Substitutions in a nanobody directed at an ArsR/SmtB family transcription factor

The target is a metalloregulator ArsR/SmtB family transcription factor from Alteromonadaceae.

Target sequence: MKMQTEHFFRCLADPVRLNLVLLLMHNSNKGELCSCELAEVLNEKLSTVSRHLVLLRNKGIVKENRHELWLYYQMSDELPSWAQDILNSCYQGNQHRLLALPALFQGKGEQRLCS

Starting nanobody (VHH) sequence: QVQLQESGGGLVQAGGSLRLSCAASGSTLSRFAVGWYRQAPGKQRELVAVINRDYSEAADSVKGRFTISRDNAKNTVYLQMDSLRPEDTAVYYCNANGGPFSGLNYWGQGTQVTVSS

Backbone model:
């Protein structure tokens, strides 16, 4: 088993990483987001967001994909069921954090920030 | 399968009020995080209010004017919209979400709210 419970909680015990995970969970049915979009929405430096995304990827919480020159992120499809259950409850209980964020620029006919 | 039906939209003058209803069938809404979203023409869909078993909250842009509430006996969530402004004109959608890994994410068909000056 690749994911240890303590590592999962430790990785999410950071405000930026938690918000990144909430955004990716909120956007899960609309596909993946690049680090530029995530940094824009969180009002964080791209370099900071990129480092946090690498940590989340290394712990198996998010999945990274390369499309041409850009890296895109989504929630991992290999999360164990216990972690999925925790994240489902976390999402349901923390949607107020999404109220404070600007709407994500995405959808049909909209141009992604990183492409 | 859960079905959500919004009602209560319509044409109203600025300063007026409307109450939107989101009635559910097929499951109890109390197990979901329920949100009201709106989408104006040419704009992205935005979350304006949220309710779950622990709290309710409206977005800063509508705080003090919009109130989300729940009646569990009727399996219905409401959005009370007071002091309406022309910029509140949009299609309003109800969403019930059980979490991204649950496969339980339901949307209503939307109800139009038009605020004239």
């Amino acid at each position: 088993m690749k994911m240890q419970t303590e590592h999962f909680f430790r990785c999410l015990a950071d405000p930026v990483r938690l918000n990144l995970v909430l955004l990716l969970m909120h956007n899960s049915n609309k596909g993946e987001l690049c680090s530029c979009e995530l940094a824009e929405v969180l009002n964080e430096k791209l370099s900071t967001v990129s480092r946090h995304l690498v940590l989340l990827r290394n712990k198996g919480i998010v999945k990274e994909n390369r499309h041409e020159l850009w890296l895109y992120y989504q929630m991992s499809d290999e999360l164990p069921s216990w972690a999925q259950d925790i994240l489902n409850s976390c999402y349901q209980g923390n949607q107020h954090r999404l109220l404070a964020l600007p709407a994500l620029f995405q959808g049909k006919g909209e141009q992604r920030l990183c492409s | 399968q859960v079905q959500l039906q919004e009602s209560g939209g319509g044409l109203v003058q600025a300063g007026g009020s409307l109450r939107l209803s989101c009635a559910a069938s097929g499951s109890t809404l109390s197990r979901f995080a329920v949100g009201w979203y709106r989408q104006a023409p040419g704009k992205q869909r935005e979350l304006v209010a949220v309710i779950n078993r622990d709290y309710s909250e409206a977005a800063d842009s509508v705080k003090g004017r919009f109130t989300i509430s729940r009646d569990n006996a009727k399996n219905t969530v409401y959005l009370q919209m007071d002091s309406l402004r022309p910029e509140d004109t949009a299609v309003y959608y109800c969403n019930a979400n059980g979490g991204p890994f649950s496969g339980l994410n339901y949307w209503g068909q939307g109800t139009q709210v038009t605020v004239s000056s």

All structures and effects described here are computed predictions, and none has been measured in an experiment.

The first candidate carries E57→W in CDR2 of the binder, and its predicted binding is severely impaired relative to the starting design, the initial baseline. The glutamate lies against target L99, whereas the tryptophan variant has no reliable placement on the target. A leucine might seem a good partner for an aromatic ring, but this site may not accommodate so large and rigid a group.

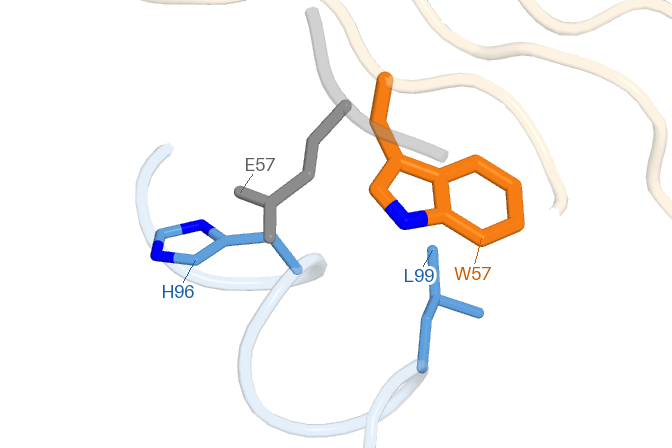
Binder E57→W beside target H96 and L99, with the old side chain in gray, the new one in orange and target residues in blue. Dashes in these pictures mark polar contacts in a single prediction; the discussion ignores those that don't recur across predictions.

Consider N52→H in CDR2, which is predicted to improve binding. The asparagine hydrogen-bonds to the backbone of target Q92, while the histidine rests against target Q92 and G93. Nearby, binder Y55 gives up its contact with target G93 and its hydrogen bond to the backbone of target Q95. Glycine leaves the helix surface exposed, and a flat imidazole may cover it well enough to outweigh these losses. This candidate becomes the baseline.

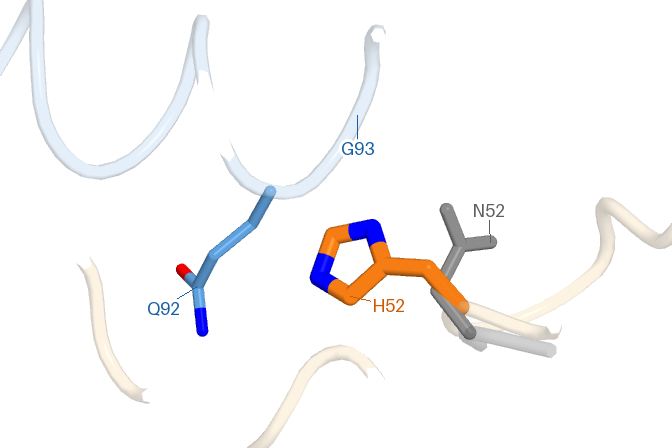
Binder N52→H with target Q92 and G93.

Against the new baseline, the candidate combining H52→F with G99→P in CDR3 loses heavily on predicted affinity. The binder shifts: F52 touches target Q92 and Q95 instead of Q92 and G93, and the P99 backbone hydrogen-bonds to target N29. Binder L47 and V50 gain contacts with target F105 and L99, respectively, but binder R31, A33 and N97 all lose their interactions with target Q92. That disruption plausibly explains the result, although it cannot be assigned to either substitution.

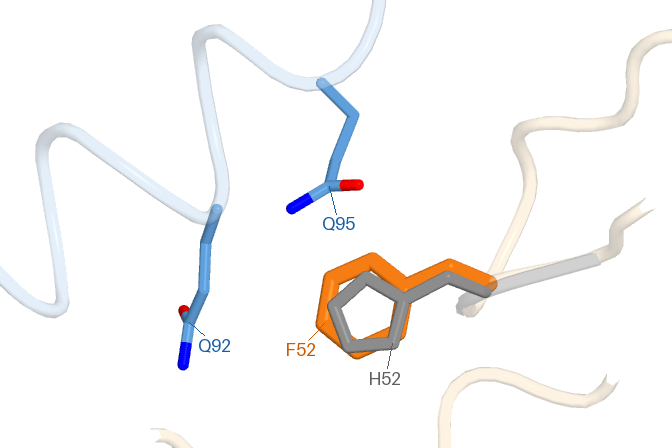
Binder H52→F with target Q92 and Q95, the old binder superimposed on the new pose.

P100→A in CDR3 is expected to impair binding greatly. The proline sits against target M25, N88 and Y91, and with alanine no dependable bound arrangement emerges. Proline offers a nonpolar ring to the methionine and tyrosine while also restricting the loop backbone, so alanine probably sacrifices both packing and shape.

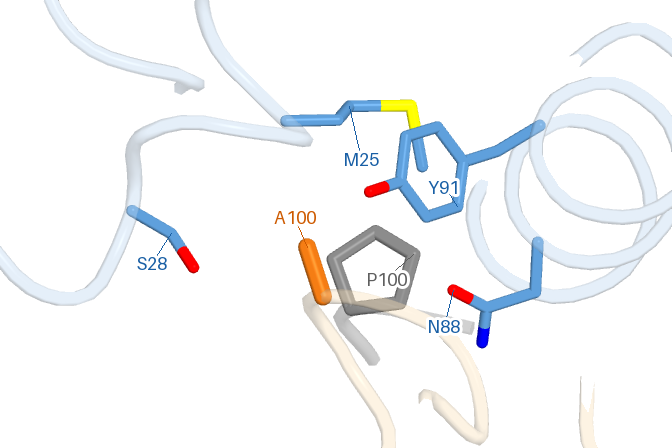
Binder P100→A with target M25, S28, N88 and Y91.

Between the baseline and the candidate carrying A59→V and P100→V, the better predicted binder is the baseline, by a wide margin. Binder A59, in CDR2, only grazes target L99, while P100 is well engaged, and the variant cannot be placed with confidence. Valine retains nonpolar character without proline's ring, which may matter, but the change at position 59 could also contribute.

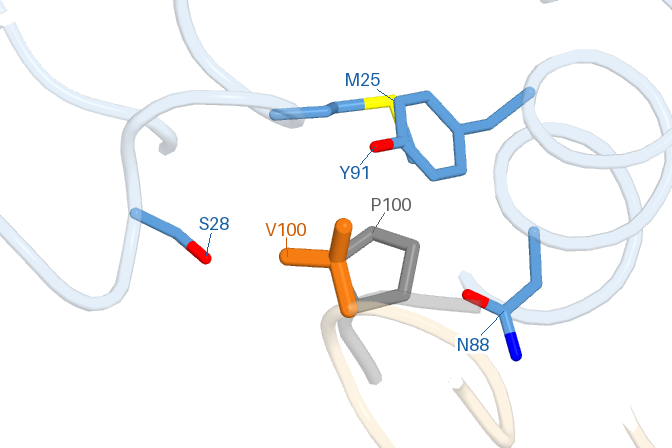
Binder P100→V with target M25, S28, N88 and Y91.

Relative to the baseline, A59→Y together with G98→N sharply lowers predicted affinity. Both original residues make only marginal contact. The new tyrosine leans on target L99, the new CDR3 asparagine hydrogen-bonds to target Q92, and binder Y55 gains interactions with target Q92, G93 and Q95, while binder P100 loses its contact with target N88. These changes are mostly gains and do not explain the result.

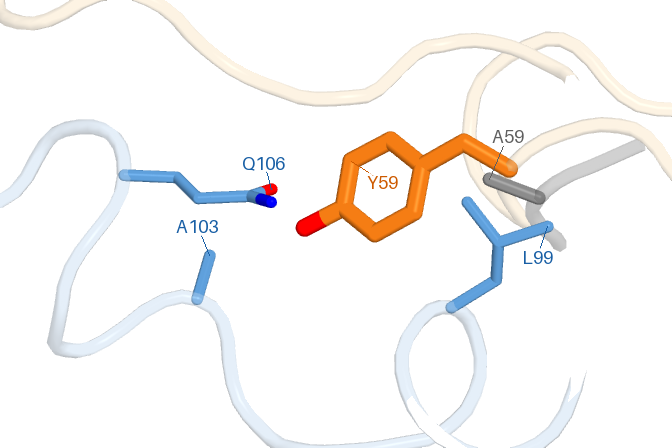
Binder A59→Y with target L99, A103 and Q106.

With G99→D in CDR3, modelled binding is strongly impaired. The glycine lightly touches target N88, Y91 and Q92, whereas the aspartate presses against N88. Binder P100 loses its packing with that residue, and binder F101 loses its backbone hydrogen bond to it. New interactions of binder A33, H52 and N97 with target Q95, Q92 and Y91, respectively, do not compensate. A side chain here appears to disturb how the neighboring loop residues seat on the helix.

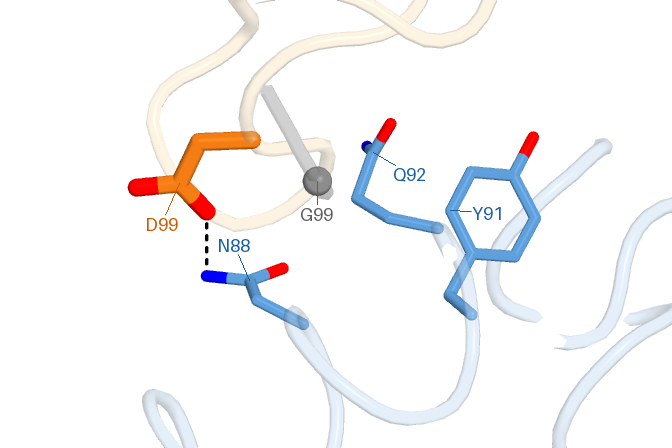
Binder G99→D with target N88, Y91 and Q92.

The next candidate pairs V50→Q in CDR2 with P100→S and is predicted to bind much worse. In the baseline, the valine contacts target Q95 and the proline contacts target M25, N88 and Y91; the variant finds no convincing binding mode. A small polar serine is probably a poor substitute for the proline ring, although the effect of the longer glutamine cannot be separated from it.

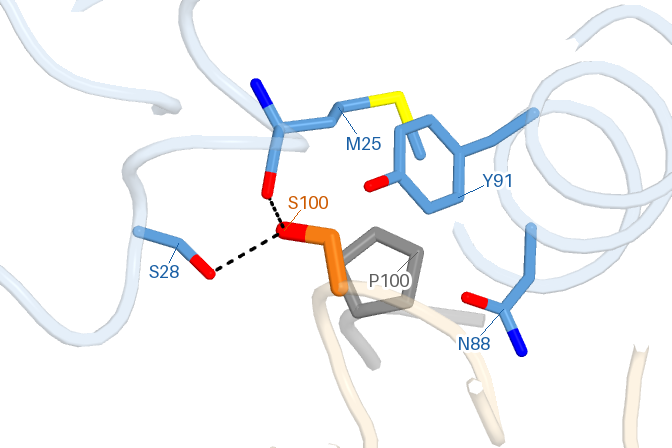
Binder P100→S with target M25, S28, N88 and Y91.

Against the baseline, the S102→G candidate falls far behind on computed affinity. This CDR3 serine only brushes target N88, the glycine makes no consistent contact, and binder P100 slips away from N88. So little direct contact hardly accounts for so large an effect. One possibility is that glycine makes the loop too flexible beside binder F101.

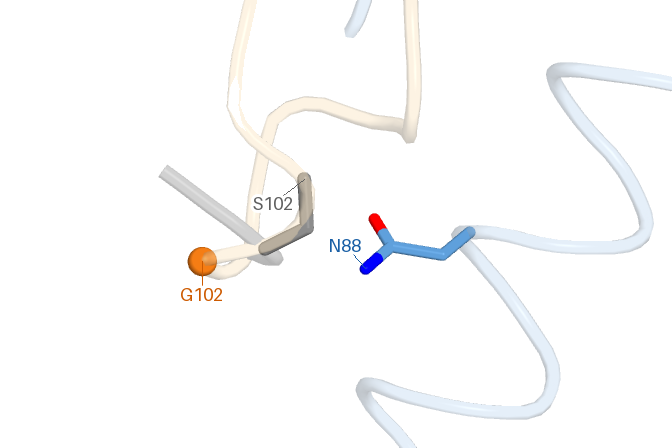
Binder S102→G with target N88.

E57→D combined with S102→P is expected to weaken binding substantially. The shorter aspartate still reaches target L99, and the proline, like the serine, skims target N88. Elsewhere, binder N97 gains a hydrogen bond to target Y91, but binder P100 loses its packing with both N88 and Y91. A second proline may distort the CDR3 tip, though this pair isolates neither substitution.

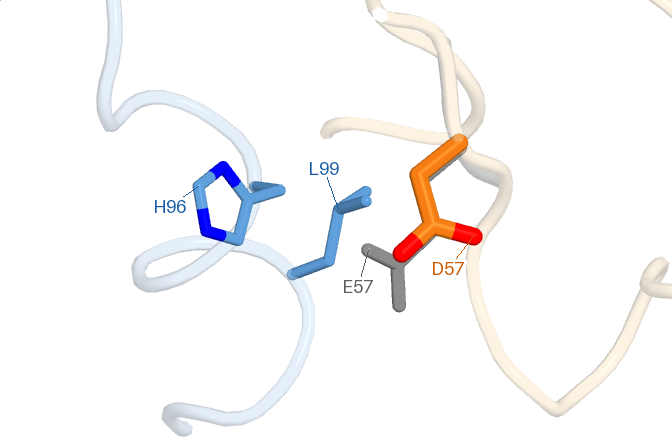
Binder E57→D with target H96 and L99.

Of the baseline and the F101→G candidate, the baseline is by far the better predicted binder. This CDR3 phenylalanine nestles among target M75, L79, Q84, L87 and N88, and its backbone hydrogen-bonds to N88. With glycine, the complex is no longer well defined. The methionine and leucines suggest a largely hydrophobic pocket that the aromatic ring fills and glycine would leave empty.

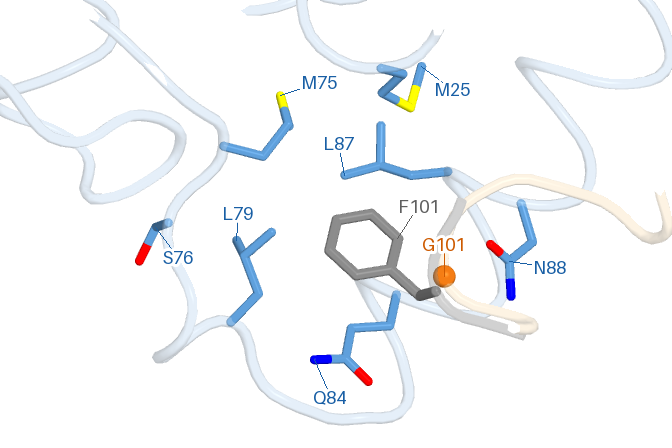
Binder F101→G overlaid on the earlier design's pose, with target residues including M75, L79, Q84, L87 and N88.

Compared with the baseline, F101→T greatly lowers modelled affinity. The phenylalanine's pocket contacts again give way to an uncertain placement. Threonine supplies a methyl group, but it is short, branched and partly polar, and it probably cannot reach the nonpolar side chains of target M75, L79 and L87 as the ring does.

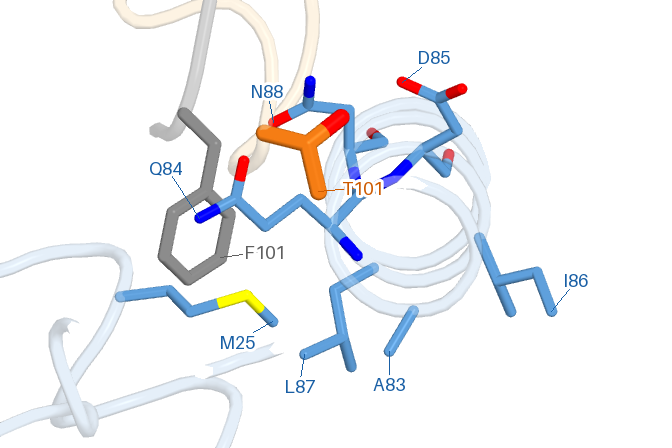
Binder F101→T overlaid on the earlier design's pose, with target residues including M25, Q84, L87 and N88.

Under A58→F and F101→S, predicted binding is severely impaired. Binder A58, in CDR2, has only a glancing contact with target L99, and the variant has no trustworthy pose from which to read new contacts. Losing the ring at position 101 could suffice, given the glycine and threonine results. The separate effect of a phenylalanine at position 58 is unknown, but it does not rescue this candidate.

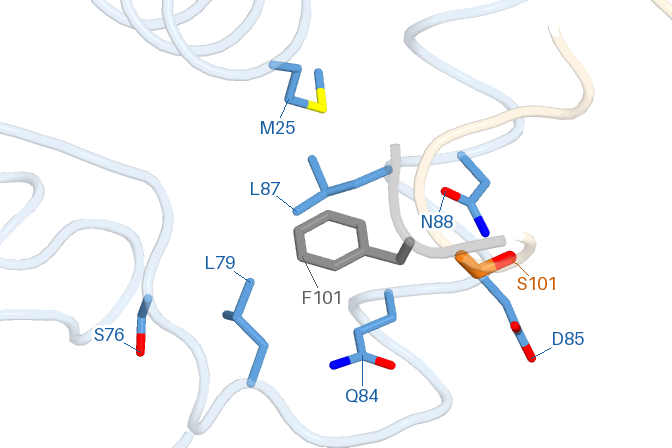
Binder F101→S overlaid on the earlier design's pose, with target residues including M25, L79, Q84, L87 and N88.

Consider G99→I, which is computed to worsen binding markedly. The glycine lies close to target N88, Y91 and Q92, and with isoleucine the binder no longer settles reliably on the target. Since a charged and a hydrophobic replacement both fare badly, the position probably depends on glycine's small size or its unusual backbone freedom.

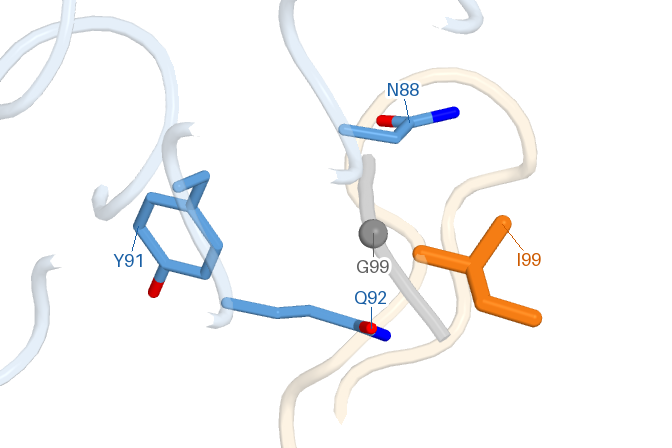
Binder G99→I with target N88, Y91 and Q92.

Against the baseline, the E57→M candidate loses on predicted affinity, though less severely than the tryptophan did against the starting design. Methionine keeps the contact with target L99 and adds target H96, while binder P100 loses touch with target N88. The added packing brings no net benefit, which suggests that glutamate's charge or polarity suits this site near a histidine.

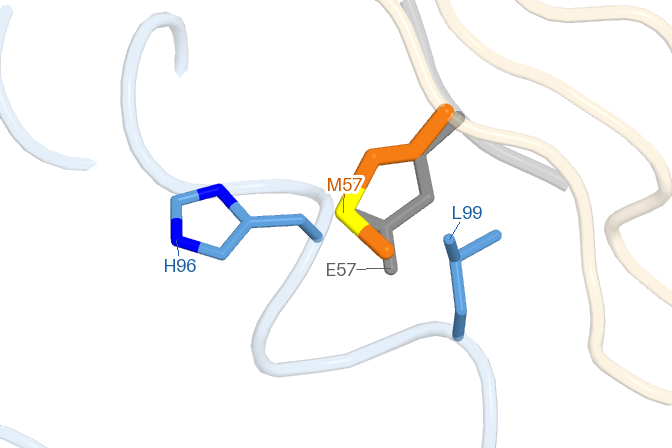
Binder E57→M with target H96 and L99.

V50→T in CDR2 is expected to improve binding. Both residues lie against target Q95, so the contacts show no clear cause. Threonine keeps valine's branched shape while exchanging a methyl for a hydroxyl, which may better suit a polar glutamine neighbor. T50 joins H52 in the baseline.

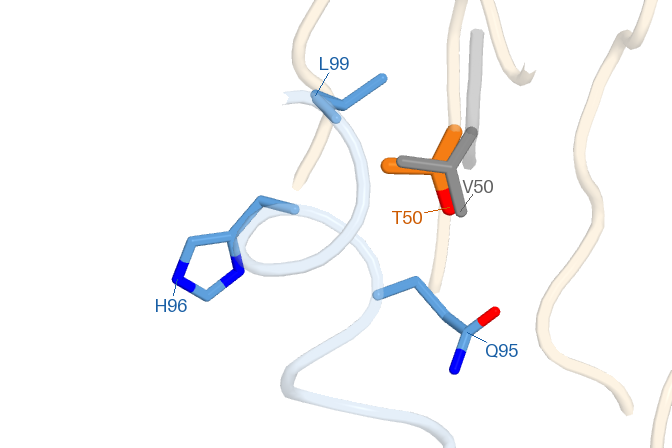
Binder V50→T with target Q95, H96 and L99.

Between this baseline and the candidate with A58→E and P100→V, predicted binding strongly favors the baseline. Binder position 58 remains at the fringe of target L99. V100 keeps the proline's contacts with target M25 and Y91 and replaces packing against target N88 with a backbone hydrogen bond. These modest changes do not explain the drop. It is consistent with a need for proline's constrained backbone, although valine is again accompanied by another substitution.

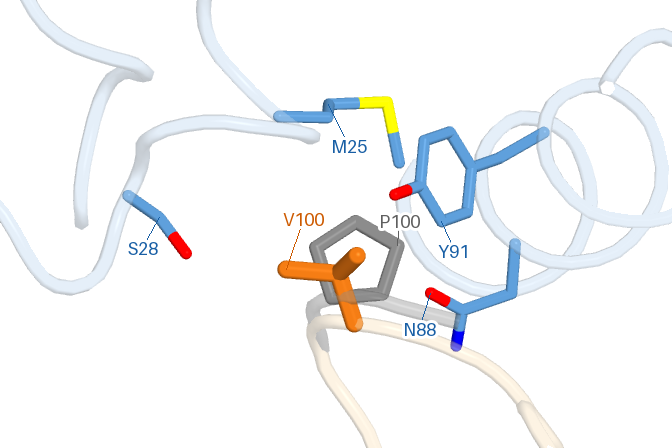
Binder P100→V beside target M25, S28, N88 and Y91.

Relative to the baseline, R31→T in CDR1 together with G98→K in CDR3 raises predicted affinity. T31 keeps the arginine's hydrogen bond to target Q92, which comes from the binder backbone and so can survive a change of side chain. K98, like the glycine, only grazes target N88 and Q92. Binder framework residue Y37 gains contact with target H26, while binder P100 loses target N88, so that particular packing is evidently dispensable. The contacts give no clear reason for the gain, and neither substitution can be credited alone. Both are carried into the baseline.

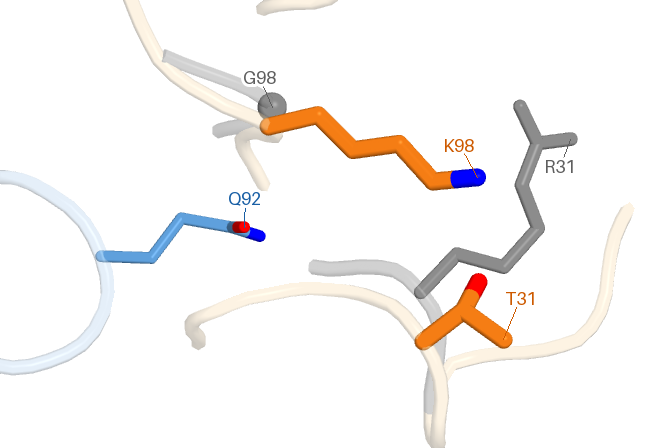
Binder R31→T and G98→K with target Q92.

With A33→S in CDR1 and A58→Y in CDR2, predicted binding is impaired. The serine preserves alanine's packing against target Q92 and adds hydrogen bonds to the Q92 backbone and to target Q95. The tyrosine makes no lasting contact where alanine had skimmed target L99. Binder Q44 gains target Q106, but binder Y37, L47 and T50 lose their packing with target H26, L98 and Q95, respectively. The lost packing may outweigh the new hydrogen bonds, with either substitution possibly responsible, and the baseline is unchanged.

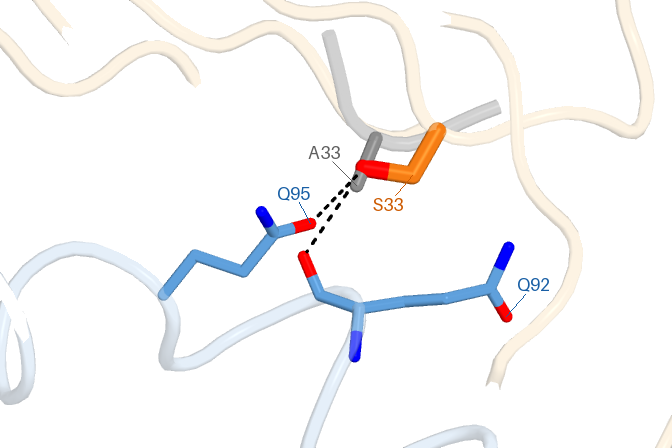
Binder A33→S with target Q92 and Q95.

The best design overall carries R31→T, V50→T, N52→H and G98→K. It is predicted to bind far better than the starting nanobody, and its interface is modelled with confidence.

Final sequence: QVQLQESGGGLVQAGGSLRLSCAASGSTLSTFAVGWYRQAPGKQRELVATIHRDYSEAADSVKGRFTISRDNAKNTVYLQMDSLRPEDTAVYYCNANKGPFSGLNYWGQGTQVTVSS

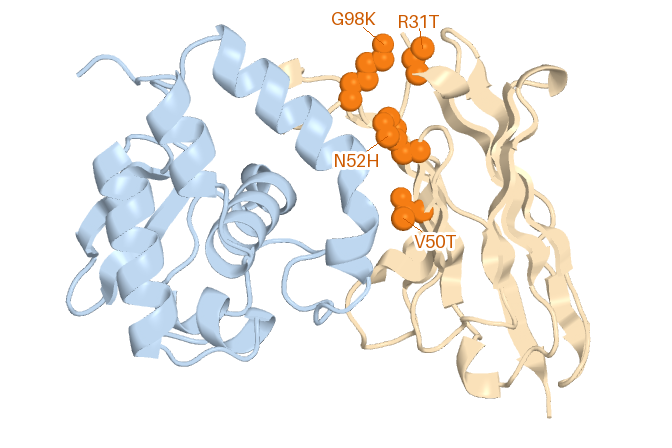
The whole final complex, with the target in pale blue, the binder in pale orange and the side chains that differ from the start as orange spheres.

For this target, the predictions favor a binder that keeps the CDR3 stretch G99, P100, F101 and S102 intact. Position 101 calls for a large hydrophobic side chain, here phenylalanine, to fit among target M25, M75, L79, Q84, L87 and N88 while its backbone hydrogen-bonds to N88. Position 100 favors proline against target M25 and Y91. The flanking glycine and serine touch the target only lightly and probably help shape the loop. Target Q92 is another focus, held by backbone hydrogen bonds from binder T31 and N97 and by packing from binder A33 and H52. Threonine at 31 and lysine at 98 are supported only as a pair.

In CDR2, the predictions favor polar side chains that also pack: histidine at 52 against target Q92 and G93, threonine at 50 against target Q95 and H96, and glutamate at 57 against target H96 and L99. Binder Y55 and A59 extend this surface, and binder framework residues Y37 and L47 cover target H26 and the L98 and L99 pair, respectively. The predictions disfavor small residues at binder position 101, replacement of P100, a side chain at 99, glycine at 102, and tryptophan or methionine at 57. They also give no support to adding aromatic bulk at 58 or 59, although those substitutions appear only in combinations, and they show that extra hydrogen bonds or packing need not yield a better design.